An aspartate on a helix of FbpA, the Fur-regulated basic protein of Lysinibacillus alkalisoli, sits among hydrogen bonds from a single loop of an antibody Fv.

The target sequence: MAMRQRILTLLDQYAYDETTVSDTLDRLDNSSESLLIKRYQYLRNLVDQQHVSKKPVQMAATPSGQLKFLL

The starting Fv: VH: DVQLVESGGGLVQPGGSRKLSCAASGFNIGYVATHWVRQAPEMGLEWVAYISAVLGKKYYGDTVKGRFTISRDNPKNTLFLQMTSLRSEDTAMYYCARPGFIRILPKQPMEYWGQGTSVTVSS VL: NIMLTQSPSSLAVSAGERVTMSCKSTQSLLYEEVNINLLAWYQQKPGQSPKLLIYWASNRASGVPDRFTGSGSGTDFTLTINSVQPEDLAVYYCHQNYNGYTFGGGTKLEIK

Predicted starting complex, target first:
Amino acid sequence: MAMRQRILTLLDQYAYDETTVSDTLDRLDNSSESLLIKRYQYLRNLVDQQHVSKKPVQMAATPSGQLKFLL
Amino acid sequence: DVQLVESGGGLVQPGGSRKLSCAASGFNIGYVATHWVRQAPEMGLEWVAYISAVLGKKYYGDTVKGRFTISRDNPKNTLFLQMTSLRSEDTAMYYCARPGFIRILPKQPMEYWGQGTSVTVSS
Amino acid sequence: NIMLTQSPSSLAVSAGERVTMSCKSTQSLLYEEVNINLLAWYQQKPGQSPKLLIYWASNRASGVPDRFTGSGSGTDFTLTINSVQPEDLAVYYCHQNYNGYTFGGGTKLEIK
């Protein structure tokens, strides 16, 4: 599923703590797609909480599946 | 508590092979990107390779691409560098390194370094 | 390919003096989306592994004394040591990870 790959890419892209990585990996095989979407949003929100810019850092997949920062 | 210990260096002849190990403790090597960096005697630092945190994607410097392979054994918490077709210019101290968790942002600096293992390629 | 040029290649100063050294990049290292310059400084004392000194151009790593100051943006960066101590004898390397991973050639600091 596309959501599983997006979560794994996010875990590779950012420096999440070990507990967050472990908990997320445990969920990948045992969660519905709706739960994986919530998990993805949770992981993105952790990134937003760490940024100091005026606007929240947002990411979107391109048609090729590449994640890019949004302004 | 984070510690990285390299081993497996030594003397090797040109064209030979050598496998370096980096034993990690205080963290899970499968959750953090890890790098090899080398330094020739009396010279500067050169980035060699890294393996990405979760997906294990492998990236190499131009000078070693095709000859070196980075890998890891996550159950043993160990990073490896398999070197083949060794040349005299591969003579160096080899360090493993990993980023810190300064903020949840991409492109982290390398905060933790091992003590290095020496490789000498000589006839 | 991004190249980093450090200058001077070496210098010698007396303890207590102020030192500046330069790192210049062939391309901008400013990641504008989050306003971070992807430039770090490493200190390597004789016989030791490199130690992270400054990250993102101007942030001191944990345990780094206040006498070390990083500055600059884009292509031009400076490391300043404001009252050099004898234990600052080292080679200082800049490093970029904007695209690929590149170290500068280093600046050797000696204490007279």
């Amino acid at each position: 599923m596309a959501m599983r790959q997006r979560i794994l890419t996010l875990l590779d892209q950012y420096a999440y703590d070990e507990t967050t990585v472990s908990d997320t990996l445990d969920r990948l095989d045992n969660s519905s797609e709706s739960l994986l979407i919530k998990r993805y949003q949770y992981l993105r929100n952790l990134v937003d909480q760490q940024h100091v810019s005026k606007k929240p850092v947002q990411m979107a997949a391109t048609p090729s599946g590449q994640l890019k920062f949004l302004l | 508590d984070v510690q990285l210990v390299e081993s497996g260096g030594g003397l090797v002849q040109p064209g030979g092979s050598r496998k370096l190990s980096c034993a990690a403790s205080g963290f899970n090597i499968g959750y953090v990107a890890t790098h090899w960096v080398r330094q020739a005697p009396e010279m500067g630092l050169e980035w060699v390779a890294y393996i990405s945190a979760v997906l294990g994607k492998k990236y190499y410097g131009d000078t070693v691409k095709g000859r070196f392979t980075i890998s890891r054994d996550n159950p043993k918490n160990t990073l490896f560098l398999q070197m083949t077709s060794l040349r005299s210019e591969d003579t160096a101290m080899y360090y493993c390194a990993r980023p810190g968790f300064i903020r949840i942002l991409p492109k982290q600096p390398m905060e933790y370094w091992g003590q290095g293992t020496s490789v000498t390629v000589s006839s | 390919n991004i190249m980093l040029t450090q200058s001077p290649s070496s210098l010698a100063v007396s303890a207590g003096e102020r030192v500046t050294m330069s790192c210049k990049s062939t391309q901008s290292l400013l990641y504008e989306e989050v306003n971070i310059n992807l430039l770090a400084w490493y200190q390597q004392k004789p016989g030791q592994s490199p130690k992270l000194l400054i990250y993102w151009a101007s942030n001191r790593a944990s345990g780094v004394p206040d006498r070390f100051t990083g500055s600059g943006s884009g292509t031009d960066f400076t490391l300043t040591i404001n009252s050099v101590q004898p234990e600052d004898l080292a080679v200082y390397y800049c490093h970029q990870n904007y695209n690929g991973y590149t170290f500068g050639g280093g600046t050797k600091l000696e204490i007279k």

Antibody residues carry H: or L: for the heavy or light chain and are numbered sequentially along each; target residues have no prefix. The aspartate is D12, held by CDR-H2. CDR-H1 lies against the helix bearing E18, while CDR-H3 reaches from the Y14 loop to H51. Structures and changes in binding are all predicted here, and none is measured. Each step is compared with the reference, the best design so far.

What happens with H:L55I and H:G56S together in CDR-H2? The design ranks lower. In the reference, H:L55 rests against L8 and D12 and hydrogen-bonds to D12 through its backbone, while H:G56 grazes it. The variant has no reliable pose, so contacts cannot show which replacement is responsible.

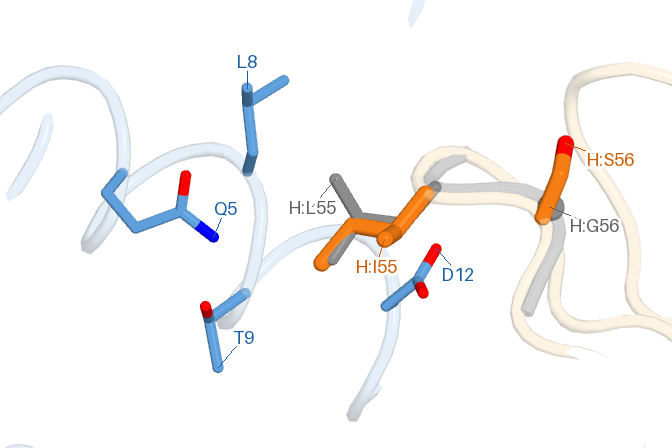
H:L55I and H:G56S are overlaid on the earlier pose near L8 and D12, with old side chains gray, new ones orange and target residues blue. Dashes in these pictures mark polar contacts in a single prediction; a bond that most other predictions lack is treated as absent in the text.

And adding a hydroxyl to that loop, with H:A53S? This ranks higher and becomes the reference. Alanine hardly reaches L11 and D12, whereas serine hydrogen-bonds to the L11 backbone and engages D12 through both side chain and backbone. H:V54 also settles against D12. A small donor probably suits this cluster of acceptors.

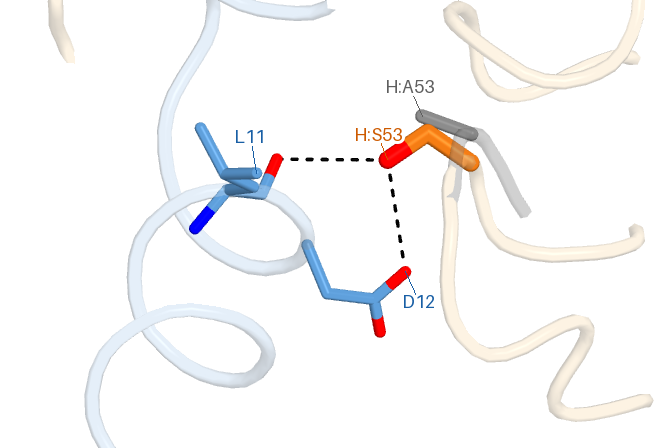
H:A53S is shown beside L11 and D12.

How does H:I104M fare in CDR-H3? It ranks lower. Isoleucine contacts Y14, Y16, L46, V47 and Q50, of which methionine keeps only Y16 and L46. Both are hydrophobic, so the branched shape seems to fit this patch better.

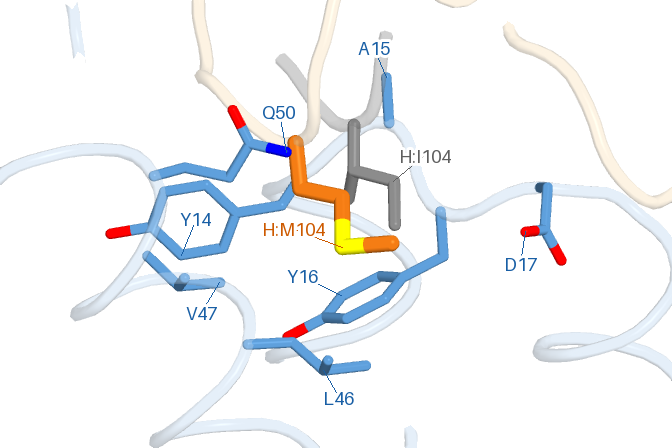
H:I104M appears among Y14, Y16, L46, V47 and Q50.

What about H:S52I in CDR-H2 with H:R103K in CDR-H3? The pair ranks far lower. H:S52 normally hydrogen-bonds to D12, and H:R103 to the Q50 backbone. Isoleucine has no hydroxyl to offer D12, a plausible cause, but no dependable pose emerges and neither replacement is tested alone.

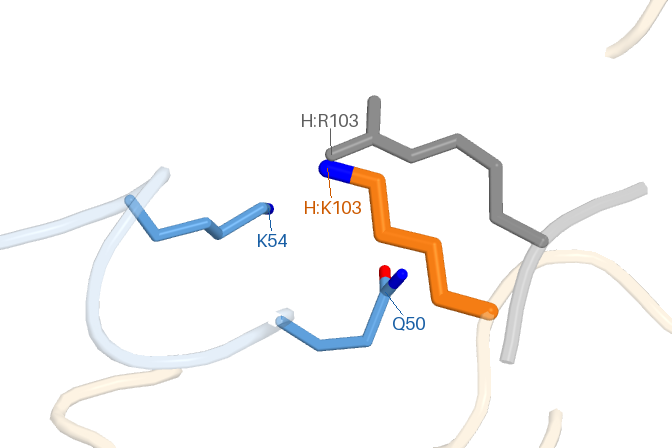
H:R103K is shown with Q50 and K54.

Does H:P106K, in CDR-H3, make a difference? The ranking stays about the same, and proline remains. Proline lies against Q13 and Y14, lysine against Y14 alone, while contact with Q50 passes from H:I104 to H:L105. These small changes appear to balance.

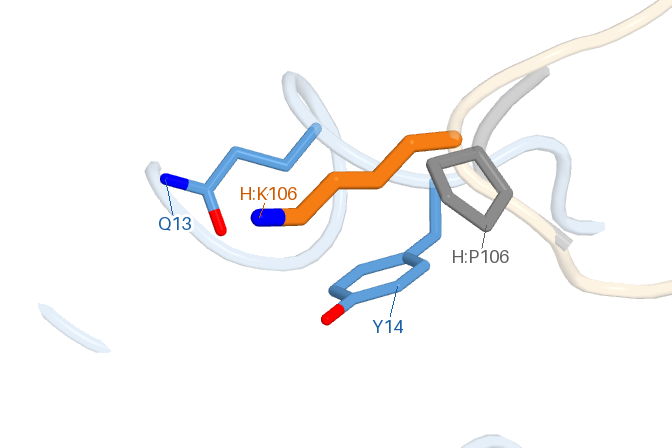
H:P106K is shown near Q13 and Y14, with the old binder overlaid on the new pose.

What follows from two positive charges, H:S52R and, in CDR-L1, L:E32K? The design ranks far lower. Serine bonds to D12, whereas L:E32 only brushes F69. Arginine may be too bulky here despite its complementary charge, but with two replacements and no trustworthy pose, that remains a guess.

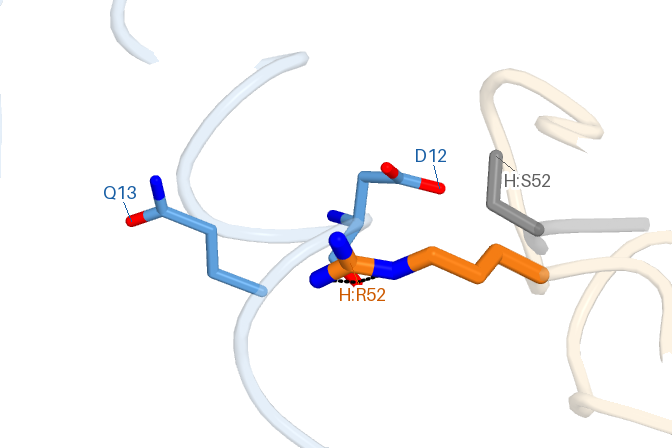
H:S52R appears beside D12 and Q13.

Where does H:F27D, in CDR-H1, land? It ranks below the reference. Phenylalanine scarcely meets E18, and aspartate puts a negative charge close to that glutamate. Repulsion may explain why the pose shifts and H:Y31 loses contact with L25.

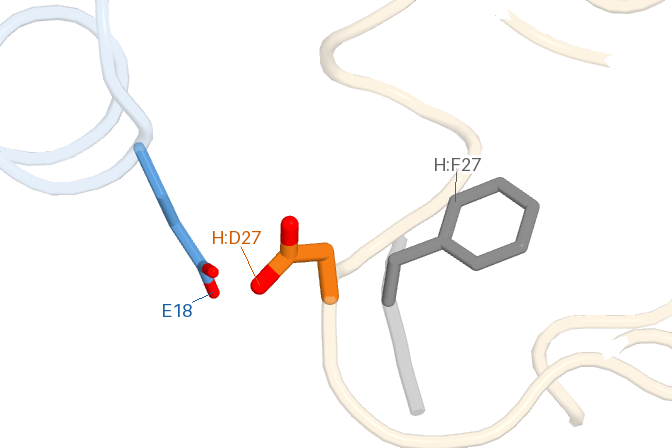
H:F27D is shown with E18.

What if CDR-H3 trades a ring for a charge, with H:F101R? The result ranks higher and is carried forward. Phenylalanine lies against A15, Y16 and D17. In a shifted pose, arginine hydrogen-bonds to the Y16 backbone and forms a salt bridge with E18. A long, positive donor seems well matched to this acidic stretch.

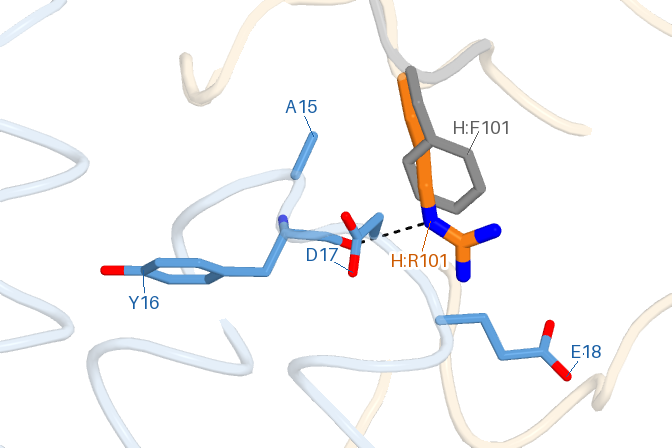
H:F101R appears alongside A15, Y16, D17 and E18.

How does histidine compare there, in H:R101H? It ranks lower, so arginine stays. Histidine keeps the bond to the Y16 backbone and touches D17, but the salt bridge disappears, probably because it is shorter and mostly uncharged.

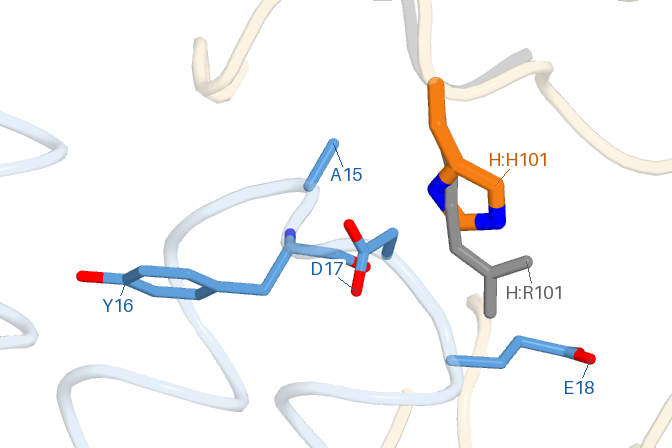
H:R101H is shown with Y16, D17 and E18.

What does H:P106K do on this newer reference? Again the ranking hardly moves, and proline is kept. Here proline contacts only Y14; lysine adds Q13, and H:R101 picks up A15. Extra contacts need not improve predicted binding.

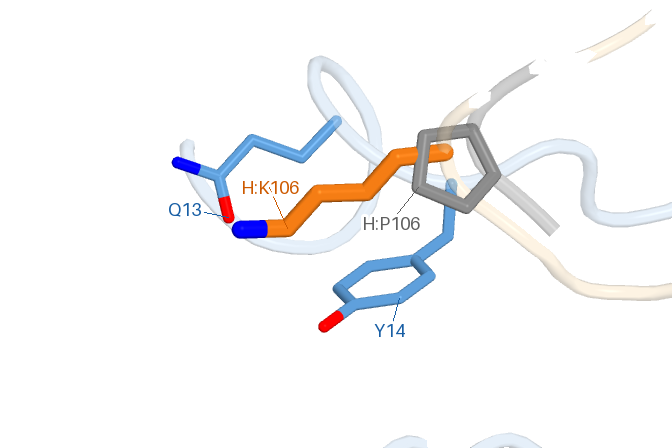
H:P106K appears next to Q13 and Y14.

Does an extra methyl matter, in H:S52T? The design ranks about level, leaving serine in place. Threonine preserves the hydrogen bond to D12 as the pose shifts and H:R101 meets A15. The shared hydroxyl likely explains the tolerance.

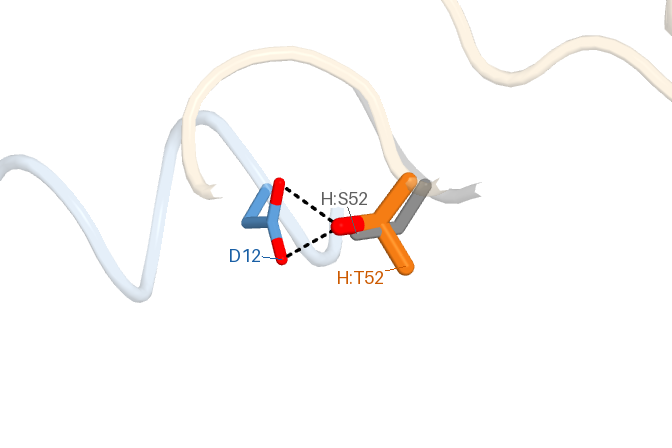
H:S52T is shown beside D12.

And H:S52T combined with H:P106K? There is little change in rank, and neither is adopted. Threonine keeps the bond to D12 and also presses against it, lysine adds Q13 to Y14, and H:R101 gains A15. Two neutral replacements stay neutral together.

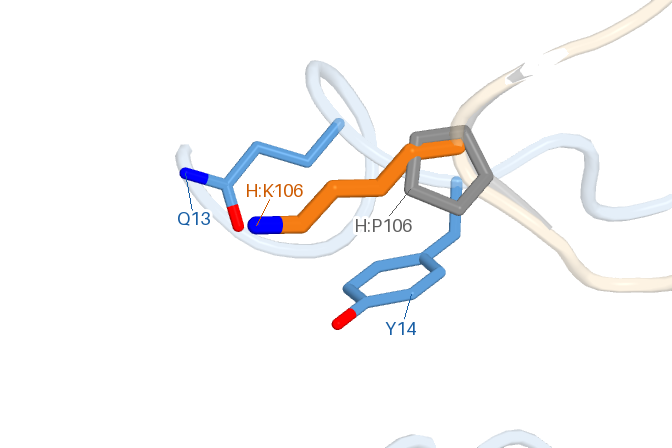
The H:P106K half of the pair appears with Q13 and Y14.

What comes of pairing H:P99E with H:P106K, both in CDR-H3? This design ranks higher, and both enter the reference. Neither proline nor glutamate at H:99 makes a lasting target contact. Lysine again adds Q13, while H:I104 loses Q50. Since H:P106K alone is neutral, H:P99E appears to matter, by itself or with the lysine. The contacts do not explain the gain, though a change in loop shape might.

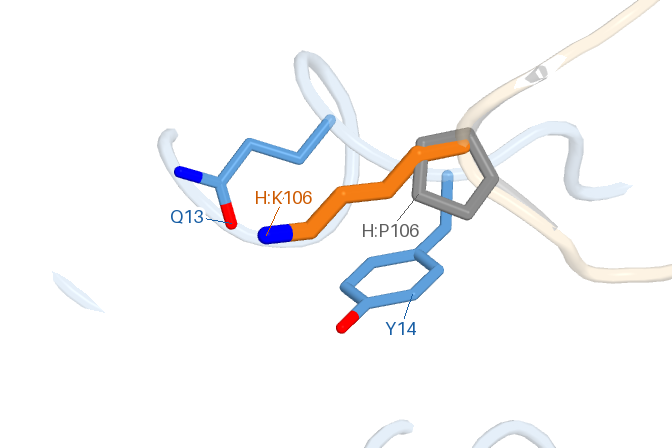
H:P106K from this pair is shown near Q13 and Y14.

How do the more polar H:F27H and H:I104S fare together? They rank lower. Histidine, like phenylalanine, only skims E18, while serine retains L46 and V47 but gives up Y16. H:R103 trades its bond to the Q50 backbone for packing, and H:R101 regains an E18 salt bridge missing from the current reference. Lost hydrophobic bulk at H:104 is a plausible cause, though it is not isolated.

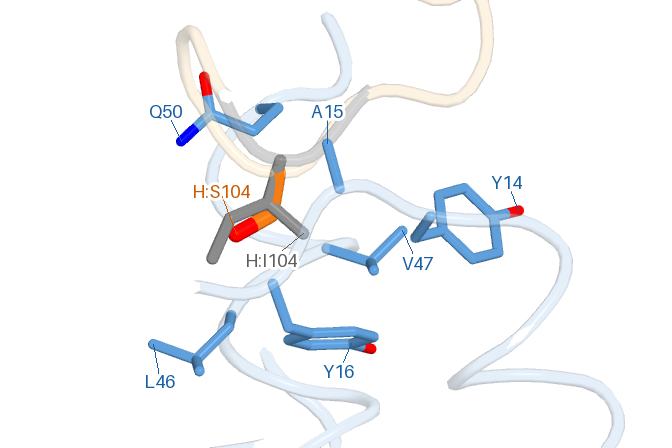
H:I104S appears among Y16, L46, V47 and Q50.

What does L:N35L do in CDR-L1? It ranks about the same and is not kept. Leucine rests against V52, which asparagine hardly reaches, and the salt bridge from H:R101 to E18 appears here too. Why these contacts bring no gain is unclear.

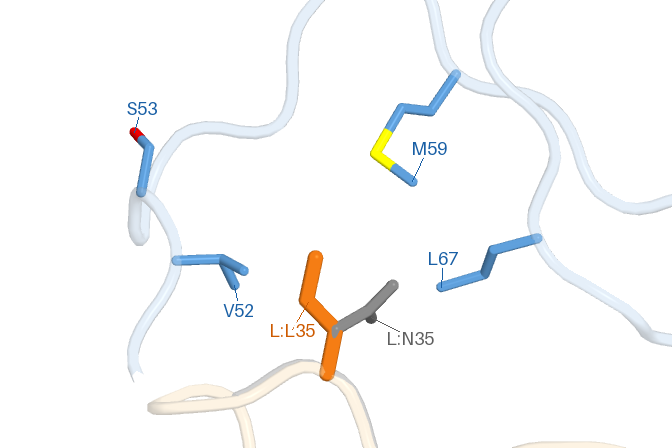
L:N35L is shown near V52, S53, M59 and L67, with the old binder overlaid on the new pose.

The best design overall carries H:A53S, H:P99E, H:F101R and H:P106K. It ranks far higher than the start, and its interface is predicted with confidence.

Its sequence: VH: DVQLVESGGGLVQPGGSRKLSCAASGFNIGYVATHWVRQAPEMGLEWVAYISSVLGKKYYGDTVKGRFTISRDNPKNTLFLQMTSLRSEDTAMYYCAREGRIRILKKQPMEYWGQGTSVTVSS VL: NIMLTQSPSSLAVSAGERVTMSCKSTQSLLYEEVNINLLAWYQQKPGQSPKLLIYWASNRASGVPDRFTGSGSGTDFTLTINSVQPEDLAVYYCHQNYNGYTFGGGTKLEIK

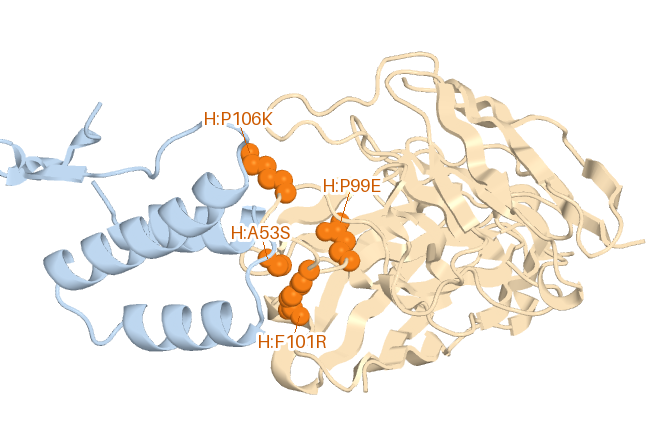
The whole final complex shows the target in pale blue and the binder in pale orange, with side chains that differ from the start as orange spheres.

What, then, does this target want? Around D12, the predictions favor small hydroxyl side chains, serine or threonine at H:52 and serine at H:53, alongside backbone bonds from H:V54 and H:L55. They favor arginine at H:101, by the Y16 backbone and E18, and branched, hydrophobic isoleucine at H:104, against Y16, L46 and V47. Glutamate at H:99 with lysine at H:106 is also preferred, for reasons the contacts leave open. H:Y31 on the E18 helix, H:R103 at Q50 and CDR-L1 at H51 support the interface.

The predictions disfavor a negative charge at H:27, histidine at H:101 and methionine at H:104. On the weaker evidence of paired replacements, they also argue against bulky residues at H:52, serine at H:104, and changing H:L55 and H:G56 together.